# An antibody Fv against a HypC/HybG/HupF family chaperone

The binder covered a patch of strands and adjoining loops on a HypC/HybG/HupF family hydrogenase formation chaperone from a Geodermatophilaceae bacterium. The patch combined exposed leucines, prolines and glycines with a polar, charged flank.

Target: MCLTVPGQILGLAPDSLGQVALVDVIGVSRRVNVGTLDDEQQVGPGDWILIHMGCALAKIDETEATRLLGSLTPGSHPGSSADPR

Starting Fv: VH: DVQLQESGPSLVKPSQTLSLTCSVTGDLVSNNLWSWIRKFPGNRLEYMGYVDFDGDTSYNPSLKSRISITRDTSKNQYYLDLNSVTTEDTATYYCANLPRFYWGQGTLVTVSA VL: DIVLTQSPATLSVTPGNSVSLSCRASQSIDGWFHWYQQKSHESPRLLIKYANQLESGIPSRFSGSGSGTDFTLSINSVETEDFGMYFCQQNDNLRFTFGGGTKLEIK

A model of the two together, with the target as the first chain:
Amino acid sequence: MCLTVPGQILGLAPDSLGQVALVDVIGVSRRVNVGTLDDEQQVGPGDWILIHMGCALAKIDETEATRLLGSLTPGSHPGSSADPR
Amino acid sequence: DVQLQESGPSLVKPSQTLSLTCSVTGDLVSNNLWSWIRKFPGNRLEYMGYVDFDGDTSYNPSLKSRISITRDTSKNQYYLDLNSVTTEDTATYYCANLPRFYWGQGTLVTVSA
Amino acid sequence: DIVLTQSPATLSVTPGNSVSLSCRASQSIDGWFHWYQQKSHESPRLLIKYANQLESGIPSRFSGSGSGTDFTLSINSVETEDFGMYFCQQNDNLRFTFGGGTKLEIK
Repeated sequence: MCLTVPGQILGLAPDSLGQVALVDVIGVSRRVNVGTLDDEQQVGPGDWILIHMGCALAKIDETEATRLLGSLTPGSHPGSSADPR
Repeated sequence: DVQLQESGPSLVKPSQTLSLTCSVTGDLVSNNLWSWIRKFPGNRLEYMGYVDFDGDTSYNPSLKSRISITRDTSKNQYYLDLNSVTTEDTATYYCANLPRFYWGQGTLVTVSA
Repeated sequence: DIVLTQSPATLSVTPGNSVSLSCRASQSIDGWFHWYQQKSHESPRLLIKYANQLESGIPSRFSGSGSGTDFTLSINSVETEDFGMYFCQQNDNLRFTFGGGTKLEIK
């Protein structure tokens, strides 16, 4: 089963024309295609997104990201850590 | 939680290769992007380069002919090699994960005959 | 590469007074911009991330502002532990550069 997971934008990859981001996914850095987002949902520094199969599905707020992280990592710190990165 | 520790010689002779190790605890080297930065005696910081979670590298163009950053995921370490050093390479060297704002403690390397 | 120019190079201040440190980028940055403090014999310490977000554990007398090419770090009522070097750093497109630094020293 492919998970839909929240991730926080750490930067935009060079030479990607803003289409690929470096994203923190539960402490692991990955490249994510953010070119799948609508113009209204373009990401900026520290924004949260939902990720499925290496692509951004939507931009989400920190409250929703915290809730989803709590449900995905039951043994880790409740909610977002003091540093969600 | 995540800790980075630089190790290596404190004195290197001109024309030799400066080689440093960063030991990472609290995270896997295969999980993140890992950088080297140096601070010169005049307090200027210079970004040197990174190795990422796929093992790909990106280097400061001013150093590209002399720099190599590698990793060993089995030892959970990554490395800096800087070739053909001169006294201008005397600096405090830091390992870091810049996008996540983690820094090592720094190690002073003096290049002197 | 984006050049970050910090001014002034040195800023002398009496504790209790407020100061502002400037960082100017050679081209516009989309908020991938951060401020660090570095005291003698210590690693850089993150103060402000993403131009204006105060890092957890940093005193509220520190604040960041600005966008585009002009960024400012403000310190209200400077305390003796605030003396040291201050650096700006950007990572637009993961192409990291640092400013030349501002030394904050006691007047």

All structures and binding outcomes here came from prediction, not measurement. Binder residues carry HC (heavy chain) or LC (light chain), while unmarked residues are the target's. Numbering is sequential along each chain.

Initially, the light chain lay over Ile9 to Pro14 and Gly44 to Gly46. The heavy chain met Leu10, Asp24 and Gly27 to Arg31, and both chains touched Leu22. Each candidate was compared with the template, the best design up to that point.

## 1. LC p.Asn91Gln

This CDR-L3 substitution left predicted binding about the same, and the template stayed. Both amides hydrogen-bonded to the backbone of Leu10, so the site appeared to tolerate the extra length.

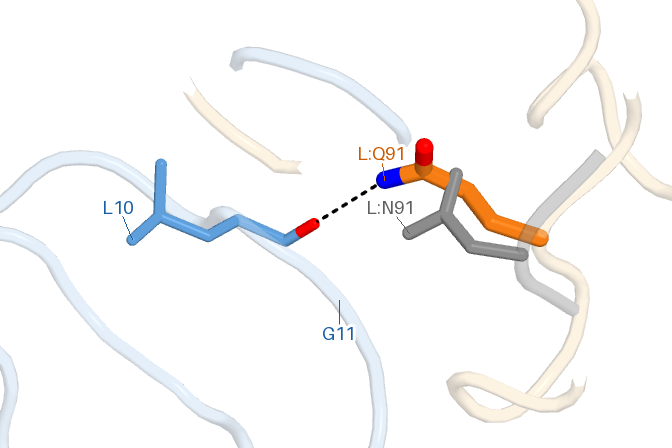
LC p.Asn91Gln beside Leu10 and Gly11, with the old side chain gray, the new one orange and target residues blue. Throughout, dashed lines are the polar contacts of just the one model drawn; the text counts only contacts that most of the models share.

## 2. HC p.Leu33Phe/LC p.Tyr50Asp

The pair ranked lower and was dropped. In a shifted pose, HC Phe33 in CDR-H1 packed against Leu10, Leu22 and Ser29, whereas the leucine had only grazed Leu22. In CDR-L2, LC Asp50 made no steady contact where tyrosine had covered Pro45 and Gly46. Losing that ring was a plausible cost, but the two effects could not be separated.

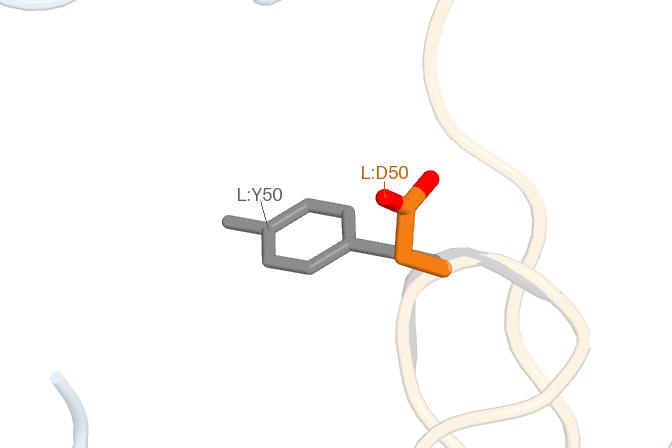
LC p.Tyr50Asp, with the old binder laid onto the new pose and no target residue close enough to draw.

## 3. LC p.Trp32Gln

This substitution was predicted to destabilize the complex severely and was rejected. No reliable binding arrangement emerged. The CDR-L1 tryptophan had spanned Ile9, Leu10, Gly11, Leu12, Gly44 and Pro45. Glycines let a flat ring lie close to the backbone, a fit that flexible, polar glutamine probably could not reproduce.

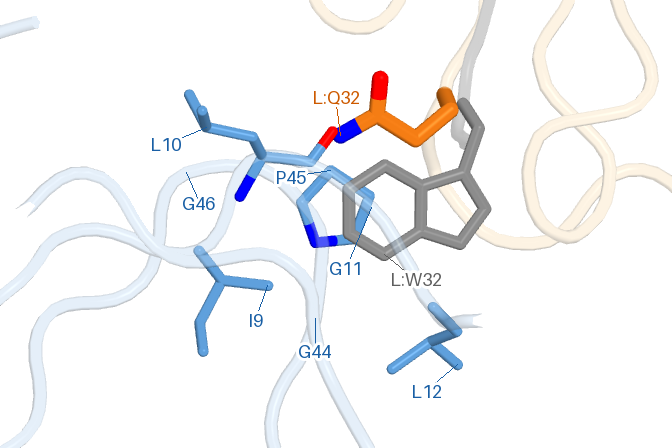
LC p.Trp32Gln laid onto the earlier pose, beside Ile9 to Leu12 and Gly44 to Gly46.

## 4. HC p.Asn32Leu/LC p.Trp32Gln

By the model, this candidate was far less likely to bind, and it was discarded. It could not be placed with confidence. Leucine lacked the amide that had hydrogen-bonded to Ser29 and the Gly27 backbone, but the tryptophan substitution alone had been as disruptive, so the leucine's effect remained unknown.

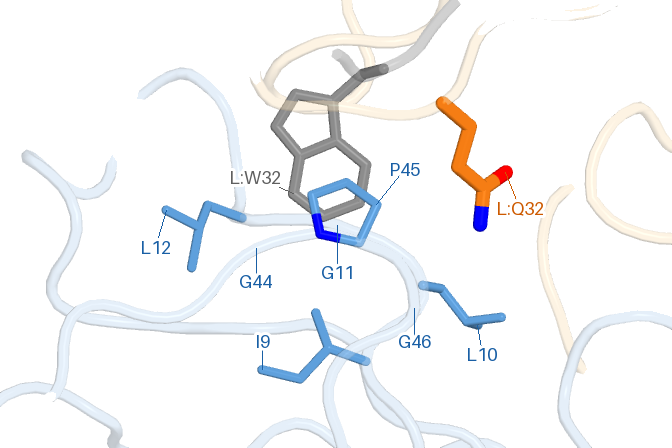
LC p.Trp32Gln beside Ile9 to Leu12 and Gly44 to Gly46.

## 5. LC p.Asp30Gly/LC p.Asn93Tyr

Together these were predicted to boost binding, and the candidate became the template. In CDR-L3, LC Tyr93 packed against Leu12 and Pro14, nonpolar residues that asparagine had only brushed. In CDR-L1, LC Gly30 stayed at the fringe of Pro45, as aspartate had. The added packing may have helped, though removing a charge or freeing the loop could also have contributed.

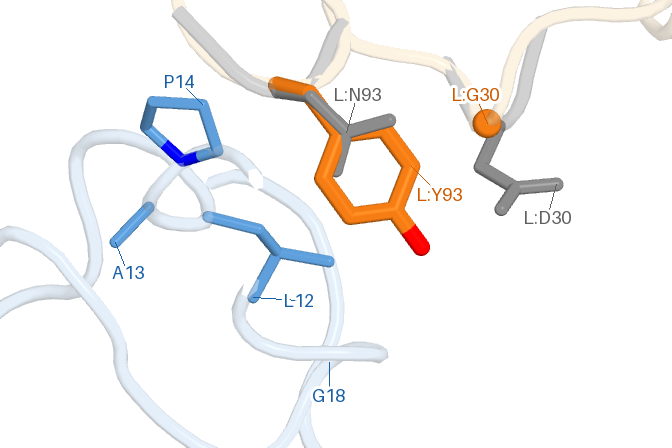
LC p.Asp30Gly/LC p.Asn93Tyr with Leu12, Ala13, Pro14 and Gly18.

## 6. HC p.Phe53Pro/LC p.Tyr93Asn

This candidate ranked level with the template, which was retained. In CDR-H2, HC Pro53 kept the phenylalanine's packing on Leu22 and Ser29 but lost Arg30 and Arg31, and LC Asn93 again made only glancing contact. New packing by HC Leu33 and LC Leu94 may have compensated. Neither ring appeared indispensable.

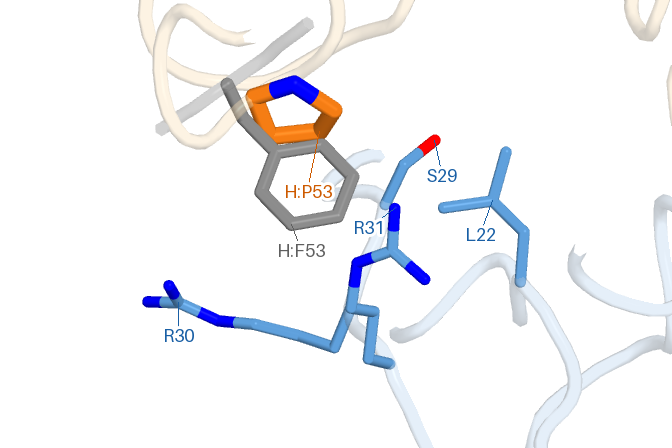
HC p.Phe53Pro with Leu22, Ser29, Arg30 and Arg31.

## 7. LC p.Leu94Pro

A sharp fall in predicted binding ruled this candidate out. The CDR-L3 leucine had bridged Pro14 and Leu22, and the variant found no dependable placement. Proline has less reach and restricts the backbone, either of which might have spoiled the fit.

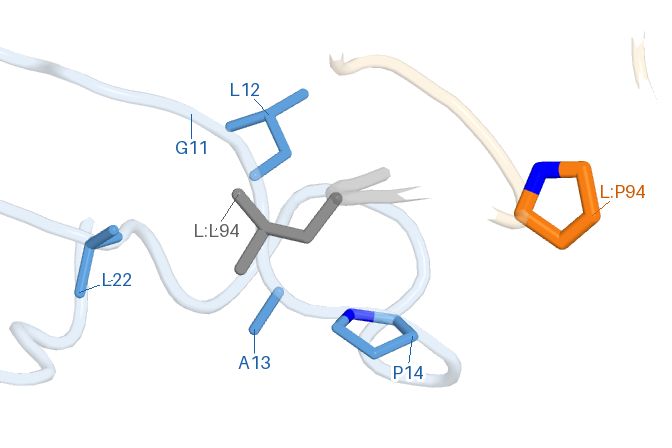
LC p.Leu94Pro laid onto the earlier pose, beside Gly11 to Pro14 and Leu22.

## 8. HC p.Asp27Tyr

The substitution was predicted to diminish binding and was not kept. Both residues only skimmed Gly27, with tyrosine also grazing Ser80. Further along CDR-H1, HC Asn31 lost its backbone hydrogen bond with Ser29, and HC Asn32 lost its bond to the Gly27 backbone. The bulky ring may have disturbed the loop's alignment with the target strand.

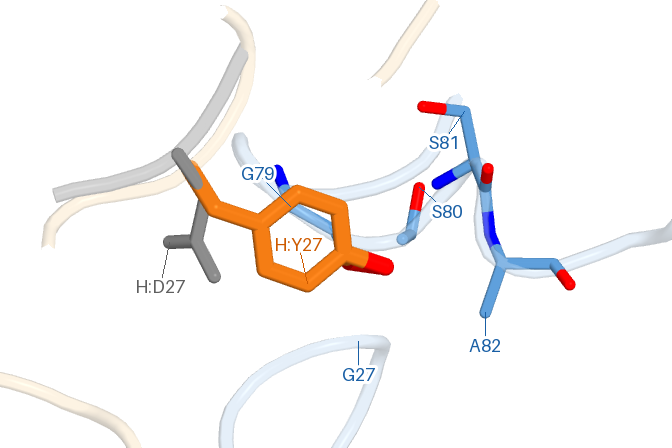
HC p.Asp27Tyr with Gly27 and Gly79 to Ala82.

## 9. HC p.Asn32Gln

This candidate ranked higher and became the template. Glutamine preserved the hydrogen bonds to Ser29 and the Gly27 backbone, while HC Arg100 lost its own bond to Gly27. The longer amide may have reached its partners more comfortably, but the contacts did not explain the gain.

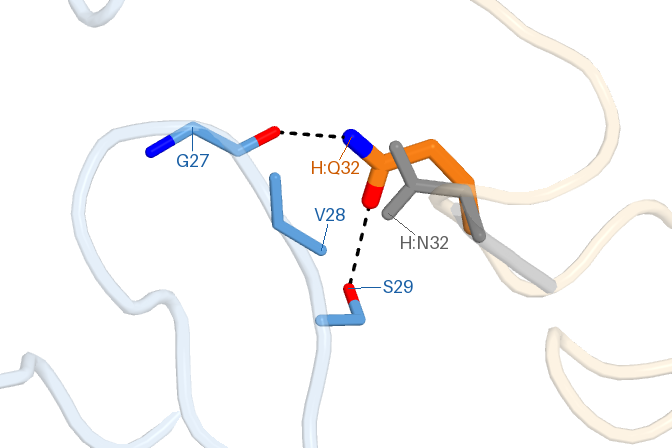
HC p.Asn32Gln with Gly27, Val28 and Ser29.

## 10. HC p.Phe53Tyr/LC p.Leu94Ile

The pair was predicted to destabilize the complex greatly and was set aside. HC Tyr53 gained a hydrogen bond to the Arg31 backbone, while LC Ile94 packed along Leu12 to Pro14 and formed a backbone bond with Leu12. However, both positions lost Leu22, and LC Tyr50 lost Gly46. The new bonds seemingly could not repay that packing, although neither substitution could be blamed alone.

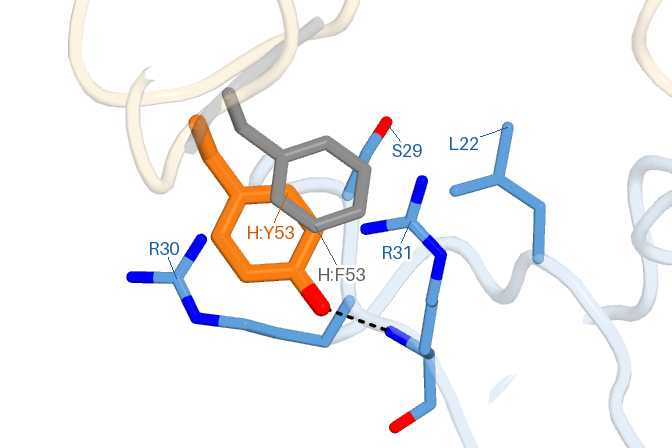
HC p.Phe53Tyr with Leu22, Ser29, Arg30 and Arg31.

## 11. HC p.Gln32Val

Valine made binding much less likely, by the model, so glutamine stayed. It packed on Leu10 and bonded to Ser29 through its backbone, but had no amide side chain to offer Gly27. HC Asn31 bonded to Gly27 instead, giving up its Val28 packing and backbone pairing with Ser29. This polar edge appeared to need a side chain that could hydrogen-bond.

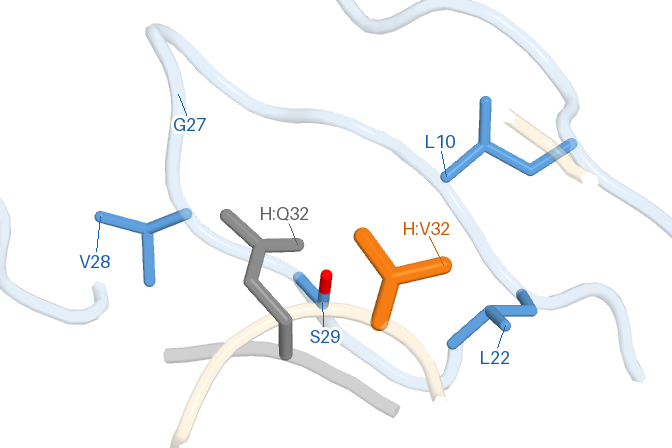
HC p.Gln32Val with Leu10, Leu22 and Gly27 to Ser29.

## 12. LC p.Asn52Ser

The ranking was essentially unchanged, and so was the template. Neither residue at this CDR-L2 position touched the target consistently, which fitted the neutral result.

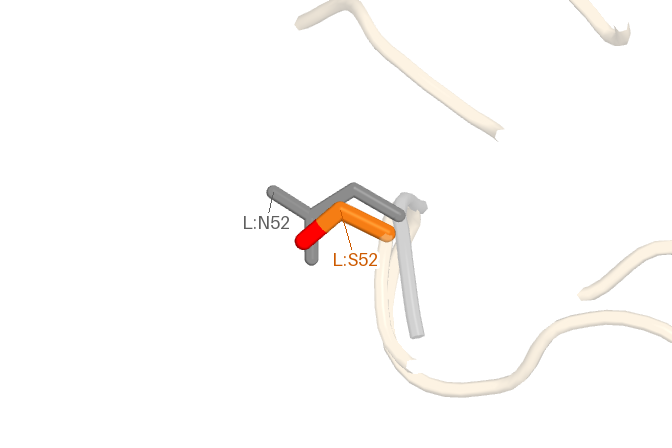
LC p.Asn52Ser, with no target residue close enough to draw.

## 13. HC p.Arg100Thr/LC p.Trp32Ile

This candidate ranked far lower and was abandoned. It yielded no trustworthy model of the complex. Threonine could not replace the CDR-H3 arginine's salt bridge with Asp24, and isoleucine, though hydrophobic, lacked the tryptophan's broad face. Either loss might have sufficed.

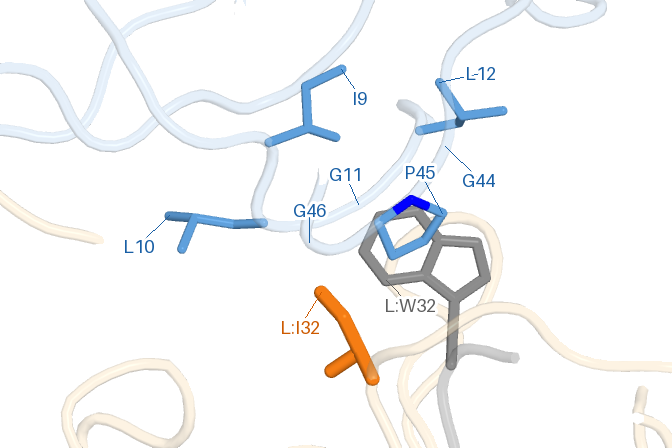
LC p.Trp32Ile beside Ile9 to Leu12 and Gly44 to Gly46.

## 14. HC p.Pro99Val

Valine was predicted to stabilize the complex and entered the template. Like proline, it packed on Leu10 and Leu22 from CDR-H3. A branched side chain or freer backbone may have suited those leucines better, though the unchanged partners left the cause open.

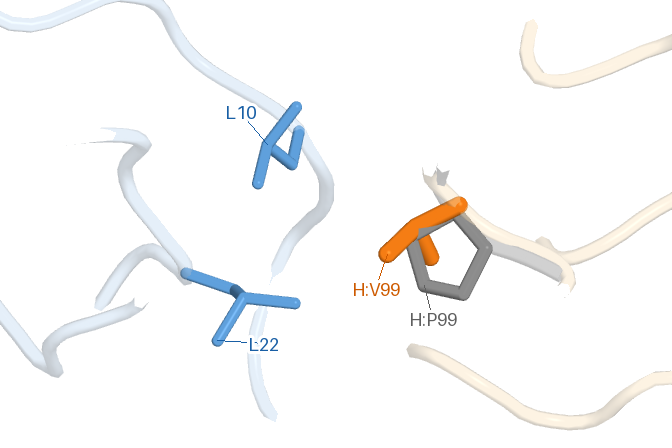
HC p.Pro99Val with Leu10 and Leu22.

## 15. LC p.Tyr50Ile

The substitution was predicted to diminish binding sharply, and tyrosine was retained. Isoleucine kept Pro45 but lost Gly46. Together with the earlier aspartate, this suggested that the site preferred a flat ring spanning both residues, and that hydrophobicity alone was not enough.

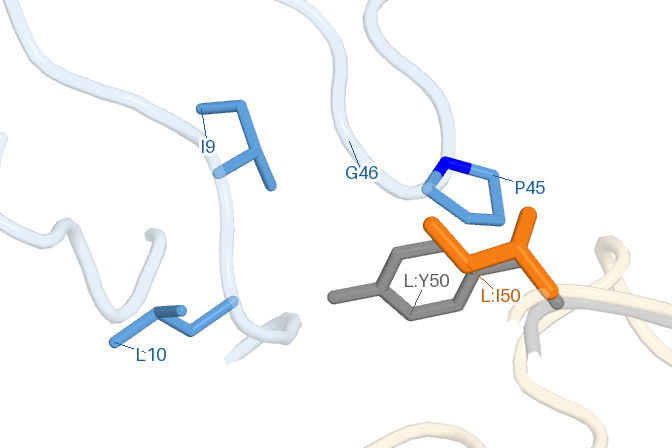
LC p.Tyr50Ile with Ile9, Leu10, Pro45 and Gly46.

## 16. LC p.Leu94Tyr

This candidate ranked below the template and was not adopted. Tyrosine only brushed Pro14, Asp15 and Leu17 instead of bridging Pro14 and Leu22. HC Val99 also lost Leu22, and LC Tyr50 lost Gly46, although new hydrogen bonds formed to Arg31 and the Leu10 backbone. Alongside the proline and isoleucine results, this pointed to a site that suited leucine's particular shape.

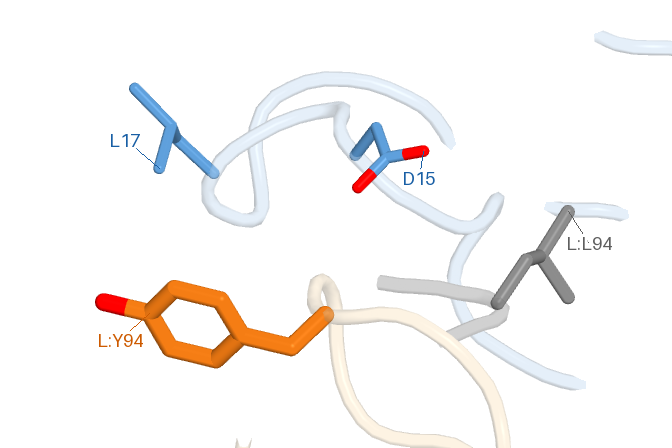
LC p.Leu94Tyr near Asp15 and Leu17, with the old binder laid onto the new pose.

## 17. HC p.Asp54Glu/LC p.Gln53Thr

Predicted binding held about steady, and the template stood. HC Glu54 formed a salt bridge with Arg31, which the template's aspartate only grazed, while LC position 53 remained without steady contact. The extra charge pair may have added little because HC Asp52 already engaged Arg31.

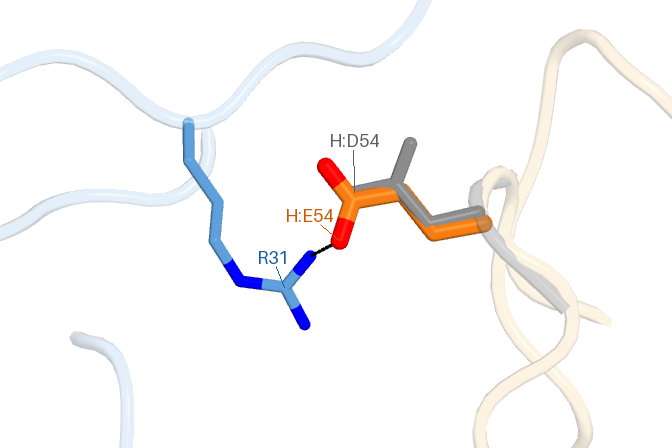
HC p.Asp54Glu with Arg31.

## The final design

Candidate 14 was the best overall. It carried HC p.Asn32Gln/HC p.Pro99Val/LC p.Asp30Gly/LC p.Asn93Tyr, ranked far above the start and had a confidently predicted interface.

Final Fv: VH: DVQLQESGPSLVKPSQTLSLTCSVTGDLVSNQLWSWIRKFPGNRLEYMGYVDFDGDTSYNPSLKSRISITRDTSKNQYYLDLNSVTTEDTATYYCANLVRFYWGQGTLVTVSA VL: DIVLTQSPATLSVTPGNSVSLSCRASQSIGGWFHWYQQKSHESPRLLIKYANQLESGIPSRFSGSGSGTDFTLSINSVETEDFGMYFCQQNDYLRFTFGGGTKLEIK

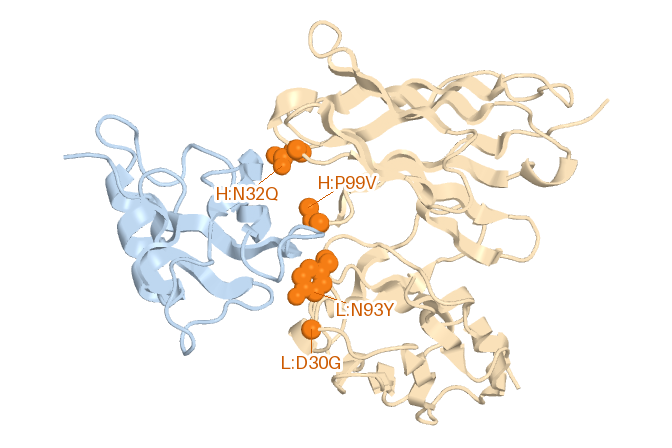
The final complex, with the target pale blue, the binder pale orange and side chains that differ from the start as orange spheres.

## What the target wants

The predictions favored broad aromatic faces on the glycine-rich surface: LC Trp32 across Ile9 to Leu12, Gly44 and Pro45, and LC Tyr50 over Pro45 and Gly46. They favored aliphatic packing around the exposed leucines, with HC Val99 on Leu10 and Leu22 and LC Leu94 between Pro14 and Leu22. LC Gly30 and LC Tyr93 were supported only as a pair.

On the polar flank, the preferred arrangement had an amide at HC position 32, ideally glutamine, bonding to Gly27 and Ser29 while HC Asn31 paired with the Ser29 backbone. It also retained salt bridges from HC Arg100 to Asp24 and from HC Asp52 to Arg31, though neither was tested alone.

The predictions argued against replacing LC Trp32 or LC Tyr50 with nonaromatic residues, reshaping LC Leu94, placing a bulky ring at HC position 27, or trading the HC position 32 amide for a hydrophobic group. Extra hydrogen bonds did not appear to make up for lost packing on Leu22 and Gly46.